A surface of exposed strands and loops poses a chemical problem: a binder must cover greasy side chains while leaving nearby backbone groups and charges with suitable partners. The target here was a 14 kDa fatty acid-binding protein-like molecule from Saccoglossus kowalevskii, and the binder was a nanobody. All structures were modeled, so every effect on binding is a prediction rather than a measurement.

Target sequence: MSILQLMIGKWKHDRDSDDDDLIEVLMQGMGLPLAVARITACSSPVINISQNGDVYCIQFDIEKQSFVATFKIGQPFDEMTNPMGKKRKSLTYIDDEGRLVMKAVDPKDTFISIWNVQGDELTTTLVDDDEKAVRYYHRV

Starting nanobody, numbered sequentially: EVQLVESGGGQVETGGSLRLSCQASGSLSTLALVAWFRQRPGKEREFVATIPVPSGSLTYGSSVKGRFTISRDNAKSTVYLQMNSLKPEDTAVYYCYAIKGLADSWGQGTQVTVSS

Folding the sequences together gives this model.
């Protein structure tokens, strides 16, 4: 079963590898506005991942806001809309370890997220320059 | 880092065909994907086609779908872009793009000019 099939479903944030300050910094690198980055770091967001044919949808729910990425593997897409922050053109691919990588096409944008599933645990590894942290989610 | 060398560009009349080549350093099997982008005069680089290794699904930009075909030859470490039914708006510098691990690489580009 591919990582993409294992990712399908609903996931609730459980814990992080690092404190809220580092998570907040990485969420800003992801392109979230400062206030949303703090809320995201301090809360337990829900991720809903679905598929229609070869199109994948990742919906990220925080408080009353939803952020949606809709993509095909290997095809650039607009990762998120941010009225006060950064627009990013991104793409997804499967790495040598069978994990989903989402990264910016612009070489000056160093933000990367790495998605993996082991059993009923989804991890999102956030990387930006020298900073790295892992967010853990459980299937609901 | 992967080195990418494009070739096969040139001038062709509307309706014509060209095949671009992108030779990668090392084996294609070490890459997560290879793609073609293009930059038309005065525009930003735009996606043309991709060949992702694990999923196998080829995808194309809407402006080239049905006219362009991406393919590969693993023995030659080469990815191709077959361009048919060329139009003047296909005039651009075409860039090869590849990902190995978490790093991406761009070729230097090859010019395609489609005359009326």
């Amino acid at each position: 079963m591919s990582i993409l099939q294992l990712m399908i479903g609903k996931w609730k944030h459980d814990r992080d590898s690092d404190d809220d300050d580092l998570i907040e910094v990485l969420m800003q690198g992801m392109g979230l506005p400062l206030a949303v980055a703090r809320i995201t770091a301090c809360s337990s967001p829900v991720i809903n991942i679905s598929q229609n044919g070869d199109v994948y949808c990742i919906q990220f729910d925080i408080e009353k806001q939803s952020f949606v990425a809709t993509f095909k593997i290997g095809q650039p897409f607009d990762e998120m809309t941010n009225p006060m922050g950064k627009k990013r053109k991104s793409l997804t691919y499967i790495d040598d370890e069978g994990r989903l990588v989402m990264k910016a096409v612009d070489p000056k944008d160093t933000f990367i997220s790495i998605w993996n599933v082991q059993g009923d645990e989804l991890t999102t590894t956030l990387v930006d320059d020298d900073e790295k942290a892992v967010r853990y989610y459980h299937r609901v | 880092e992967v080195q990418l060398v494009e070739s096969g560009g040139g001038q062709v009349e509307t309706g014509g065909s060209l095949r671009l080549s992108c030779q990668a350093s090392g084996s294609l099997s070490t890459l997560a994907l290879v793609a073609w982008f293009r930059q038309r005069p005065g525009k930003e680089r735009e996606f043309v086609a991709t060949i992702p290794v694990p999923s196998g699904s080829l995808t194309y930009g809407s402006s080239v779908k049905g006219r362009f075909t991406i393919s590969r030859d693993n023995a030659k470490s080469t990815v191709y872009l077959q361009m048919n039914s060329l139009k003047p708006e296909d005039t651009a510098v075409y860039y090869c793009y590849a990902i190995k691990g978490l790093a991406d690489s761009w070729g230097q580009g090859t010019q395609v000019t489609v005359s009326s």

## Positions 54 and 104: leucine and tryptophan

Changing the nanobody's proline 54 to leucine and aspartate 104 to tryptophan was strongly disfavored by the calculation. Pro54, in CDR2, had grazed the target's Ile94, while Asp104, in CDR3, had formed a salt bridge with its Lys103. Tryptophan cannot supply that charge, but the variant's placement was too uncertain to blame either replacement.

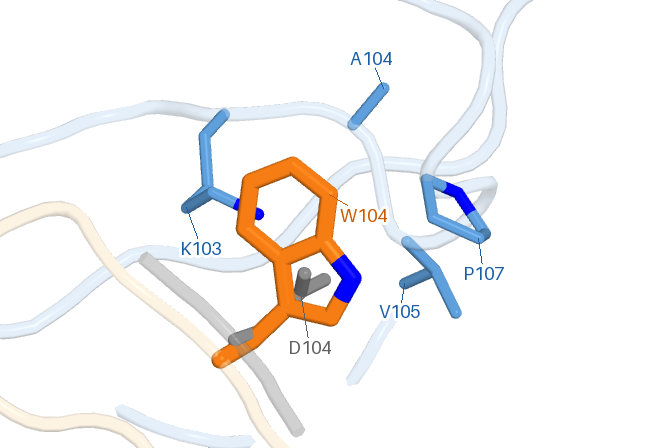
Aspartate 104 to tryptophan near target Lys103 and Pro107, with the old side chain gray, the new one orange and target residues blue. Throughout, dashed lines are the polar contacts of just the one model drawn; the text goes by what most predictions agree on, which may be fewer bonds.

## Positions 54 and 104: glutamates

Proline 54 to glutamate with aspartate 104 to glutamate was also heavily disfavored. Again, no reliable binding arrangement emerged. Keeping a negative charge at 104 was therefore not enough in this pairing.

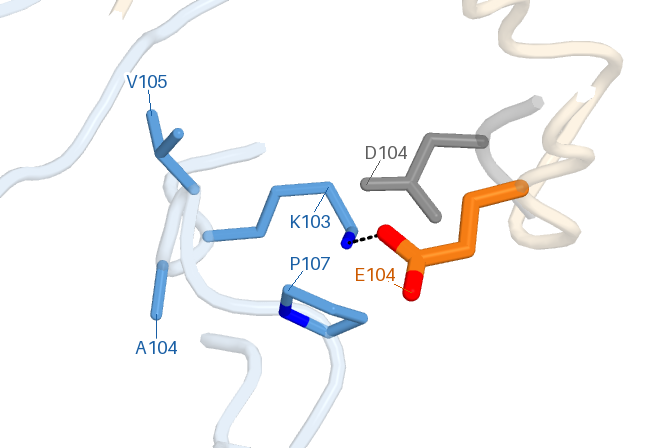
Aspartate 104 to glutamate near target Lys103 and Pro107.

## Positions 54 and 104: serine and proline

Proline 54 to serine with aspartate 104 to proline left the prediction essentially unchanged, and neither was kept. Ser54 still brushed Ile94, while Pro104 exchanged the salt bridge for packing against the target's Lys103 and Pro107. The nanobody's Ser55 reached Ile94, and its Tyr97 gained contact with target Val105, including a backbone hydrogen bond. These gains may have offset the lost charge pair.

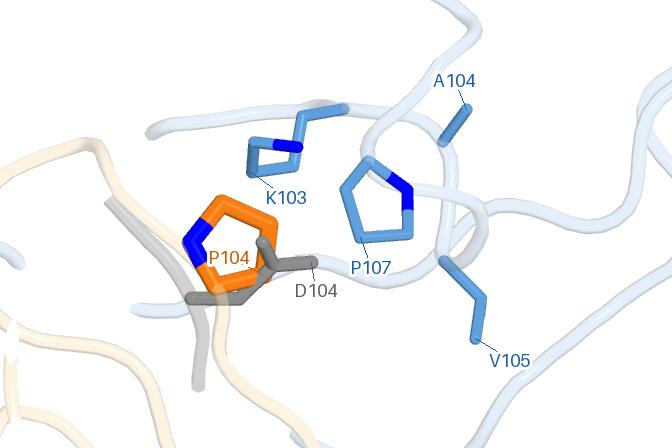
Aspartate 104 to proline near target Lys103, Val105 and Pro107.

## Positions 50 and 101

The calculation disfavored threonine 50 to aspartate combined with glycine 101 to alanine. In CDR2, Thr50 had rested against the target's Gly74 and hydrogen-bonded to its backbone, whereas Asp50 only skimmed Gly74 and Leu91. Ala101, in CDR3, retained glycine's backbone hydrogen bond to target Tyr93. That made position 50 the likelier cause, though the replacements were not separated.

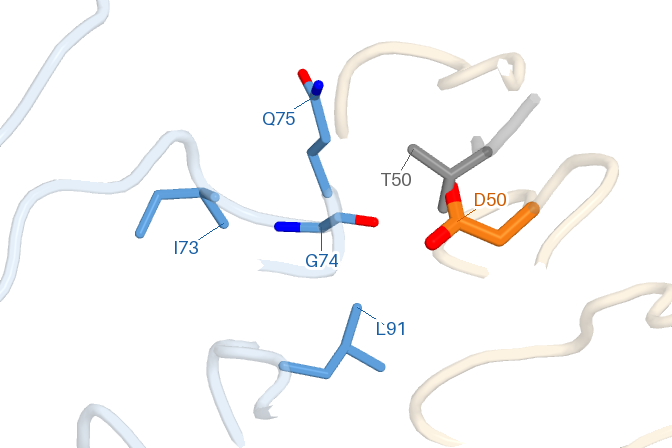
Threonine 50 to aspartate near target Gly74 and Leu91.

## Position 52

Proline 52 to leucine was favored and became the best design so far. Proline had hardly reached the target's Ile73 from CDR2, but leucine settled against it. The longer hydrocarbon side chain probably buried more of this greasy loop residue.

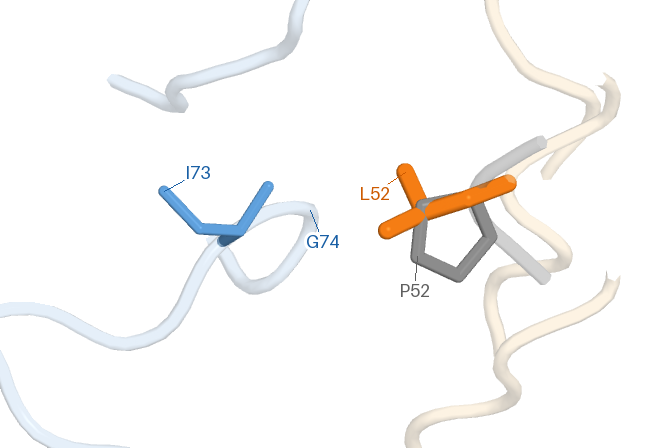
Proline 52 to leucine beside target Ile73 and Gly74.

## Position 58

The calculation favored leucine 58 to threonine, which was carried forward. Neither side chain at this CDR2 position touched the target consistently, but the neighboring Thr59 now lay against target Gln75 and hydrogen-bonded to it. The benefit was presumably indirect, through a shift in the nanobody's local shape.

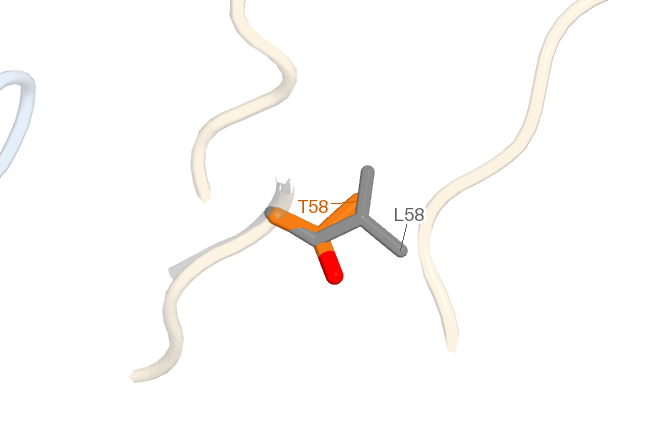
Leucine 58 to threonine, with no target residue close enough to draw.

## Positions 55 and 104

Serine 55 to threonine together with aspartate 104 to threonine was favored, and both joined the best design so far. Position 55, in CDR2, had no lasting target contact before or after. Thr104 traded the salt bridge for a hydrogen bond to Lys103 and also met Pro107, while the nanobody's Tyr97 engaged Val105 and its backbone. Threonine's hydroxyl and methyl plausibly suited this mixed patch, although the credit belongs to the pair.

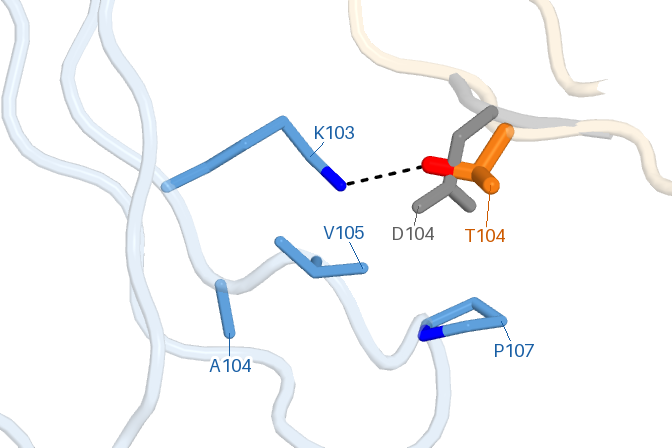
Aspartate 104 to threonine near target Lys103, Val105 and Pro107.

## Position 53

The calculation was indifferent to valine 53 to threonine, which was not retained. Neither of these similarly shaped side chains engaged the target from this CDR2 position, so the added hydroxyl apparently had little to offer.

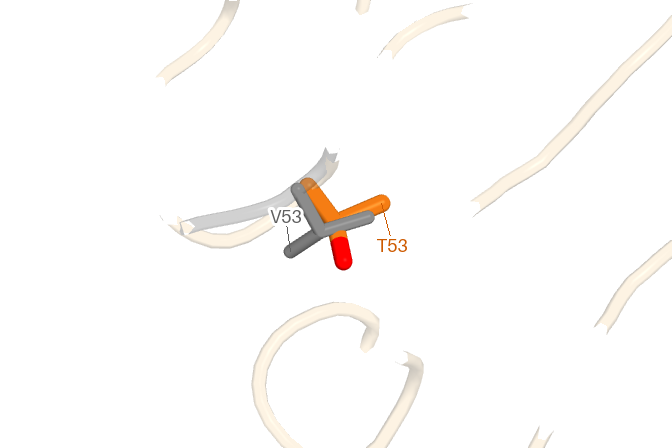
Valine 53 to threonine, with no target residue within drawing range.

## Positions 29 and 52

Serine 29 to asparagine with leucine 52 to tyrosine was sharply disfavored. Position 29, in CDR1, remained without a regular target partner. Tyr52 kept the Ile73 contact, reached Tyr93 and hydrogen-bonded to the backbone of Ile94. However, the nanobody's Leu33 lost Tyr93, Ile99 lost Leu91, and Thr59 lost its hydrogen bond to Gln75. The larger ring may have made its contacts at their expense.

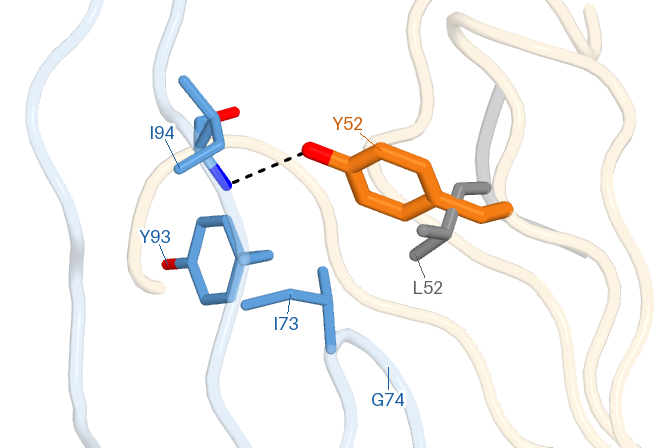
Leucine 52 to tyrosine among target Ile73, Tyr93 and Ile94.

## Position 102

Leucine 102 to isoleucine made no appreciable difference to the prediction, and leucine stayed. From CDR3, leucine had covered the target's Val101 and Ile112, while isoleucine touched only Ile112. This hydrophobic patch seemed to tolerate either branching pattern.

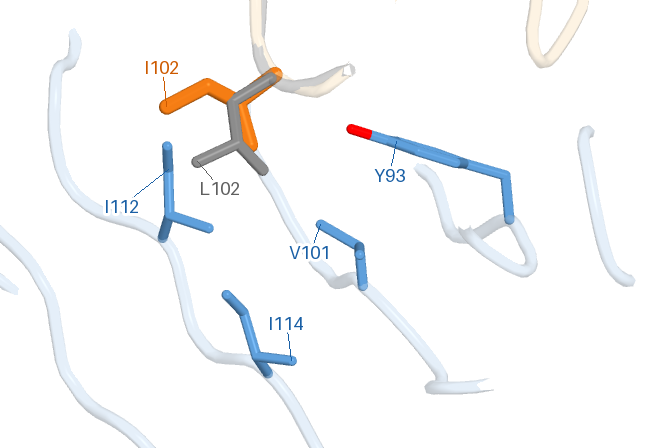
Leucine 102 to isoleucine near target Val101 and Ile112.

## Position 97: phenylalanine

Tyrosine 97 to phenylalanine, in CDR3, was disfavored by the calculation. The ring still lay against target Leu91, but without the hydroxyl, both the backbone hydrogen bond and the packing at Val105 disappeared. The nanobody's Thr104 also let go of Lys103 and Pro107, suggesting that the hydroxyl helped position this whole stretch.

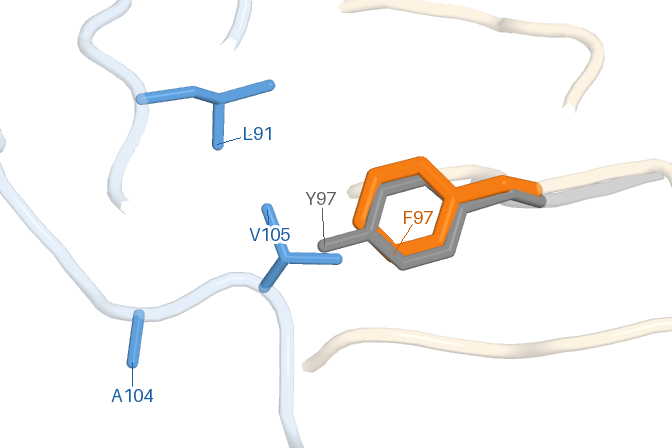
Tyrosine 97 to phenylalanine near target Leu91 and Val105.

## Position 50

The calculation strongly disfavored threonine 50 to histidine. His50 preserved the packing and backbone hydrogen bond at Gly74, and the nanobody's Leu102 gained a backbone hydrogen bond to Lys103. Yet Leu33 left Tyr93, and Thr59 lost its bond to Gln75. The bulkier ring may have disturbed the fit, though the contacts hardly explain so large a penalty.

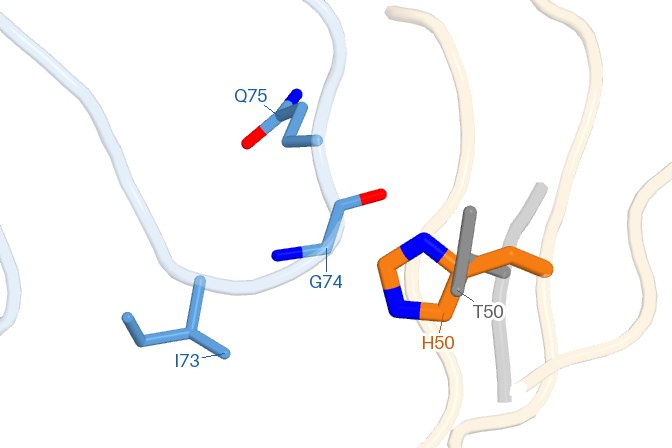
Threonine 50 to histidine beside target Gly74 and Gln75.

## Position 97: leucine

Tyrosine 97 to leucine was disfavored. Leucine held neither Leu91 nor Val105, and although the nanobody's Leu33 picked up Leu91, Ile99 lost it and Thr104 lost Pro107. Together with the phenylalanine variant, this suggested that hydrophobicity could not substitute for tyrosine's reach and hydroxyl.

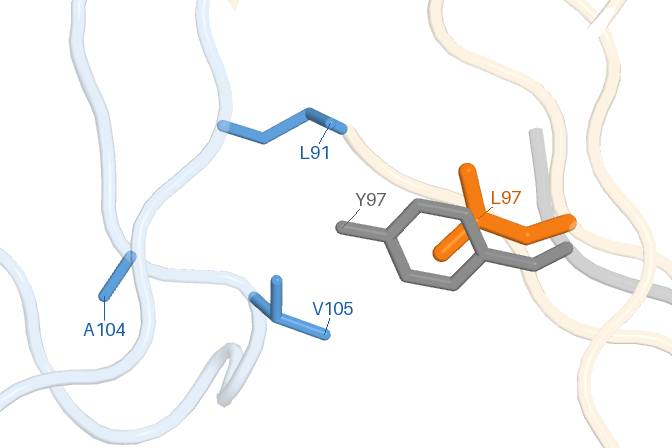
Tyrosine 97 to leucine near target Leu91 and Val105.

## Position 104

Threonine 104 to tyrosine was heavily disfavored. Tyr104 stayed against Pro107 and hydrogen-bonded to its backbone, but gave up the bond to Lys103. The nanobody's Tyr97 lost its hold on both Leu91 and Val105, so the added bulk probably displaced a more valuable neighbor.

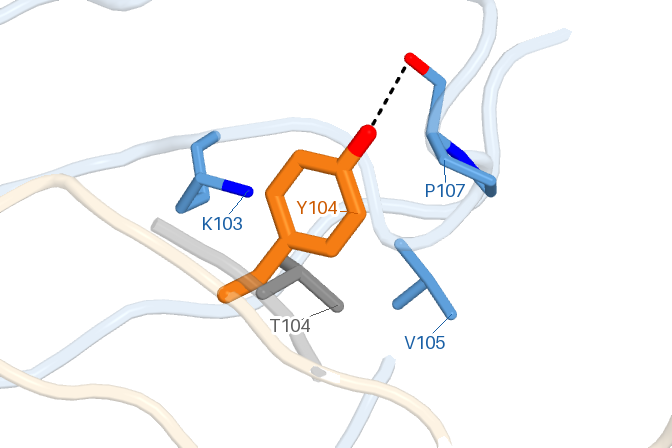
Threonine 104 to tyrosine near target Lys103, Val105 and Pro107.

## Positions 52 and 104

Leucine 52 to tyrosine with threonine 104 to aspartate was strongly disfavored by the calculation. Asp104 restored the Lys103 salt bridge but abandoned Pro107. Tyr52 spread over Ile73, Gly74 and Tyr93 and again bonded to the Ile94 backbone. Meanwhile, the nanobody's Leu33 moved from Tyr93 to Leu91, Phe47 left Gln75, and Thr50 no longer packed against Gly74. Tyr52 thus twice accompanied a large setback, but was never tested alone.

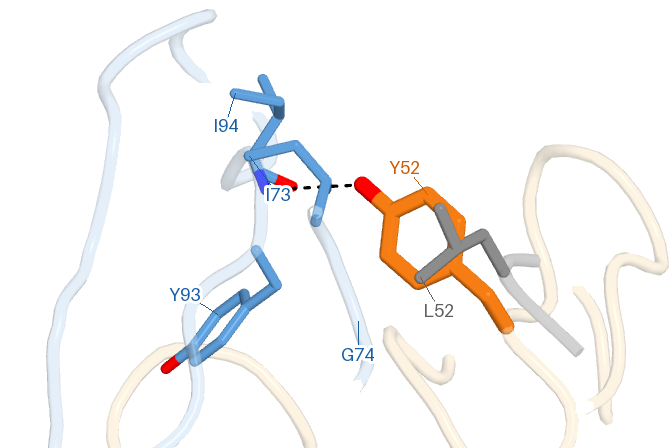
Leucine 52 to tyrosine among target Ile73, Gly74, Tyr93 and Ile94.

## What the predictions favor

The best design overall combined proline 52 to leucine, serine 55 to threonine, leucine 58 to threonine and aspartate 104 to threonine. It was strongly favored over the starting nanobody, with a confidently modeled interface.

Final sequence: EVQLVESGGGQVETGGSLRLSCQASGSLSTLALVAWFRQRPGKEREFVATILVPTGSTTYGSSVKGRFTISRDNAKSTVYLQMNSLKPEDTAVYYCYAIKGLATSWGQGTQVTVSS

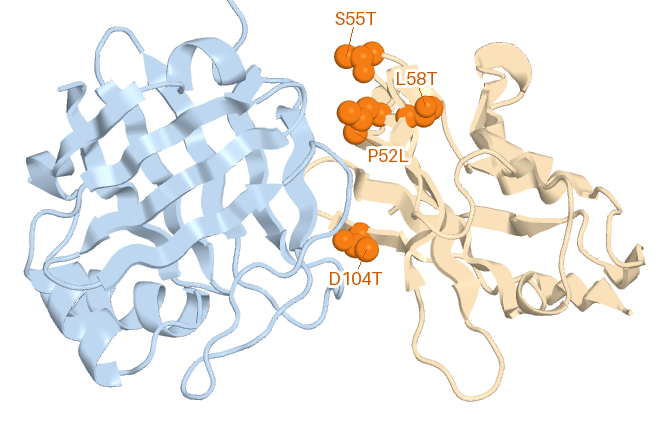
The final complex, with the target pale blue, the nanobody pale orange and side chains that differ from the start as orange spheres.

The predictions favor hydrophobic cover for the target's strands. The nanobody's Ala32, Leu33 and Ile99 surrounded Tyr93, which also hydrogen-bonded to the Gly101 backbone, while leucine or isoleucine at 102 covered Ile112. Framework residues Phe37, Phe47 and Trp106 supplied aromatic surfaces for target Pro76 and Val105.

Along the target's loops, the predictions favor leucine at nanobody position 52 against Ile73, a compact threonine at 50 bonded to Gly74, and threonine at 58, apparently helping Thr59 reach Gln75. Position 97 is best served by tyrosine, spanning Leu91 and the Val105 backbone. Position 104 suits a small residue that can meet both Lys103 and Pro107, and it need not be charged.

The calculations argue against removing the Tyr97 hydroxyl or placing bulky aromatic rings at 50, 104 and probably 52, where a new hydrogen bond repeatedly came with the loss of established contacts.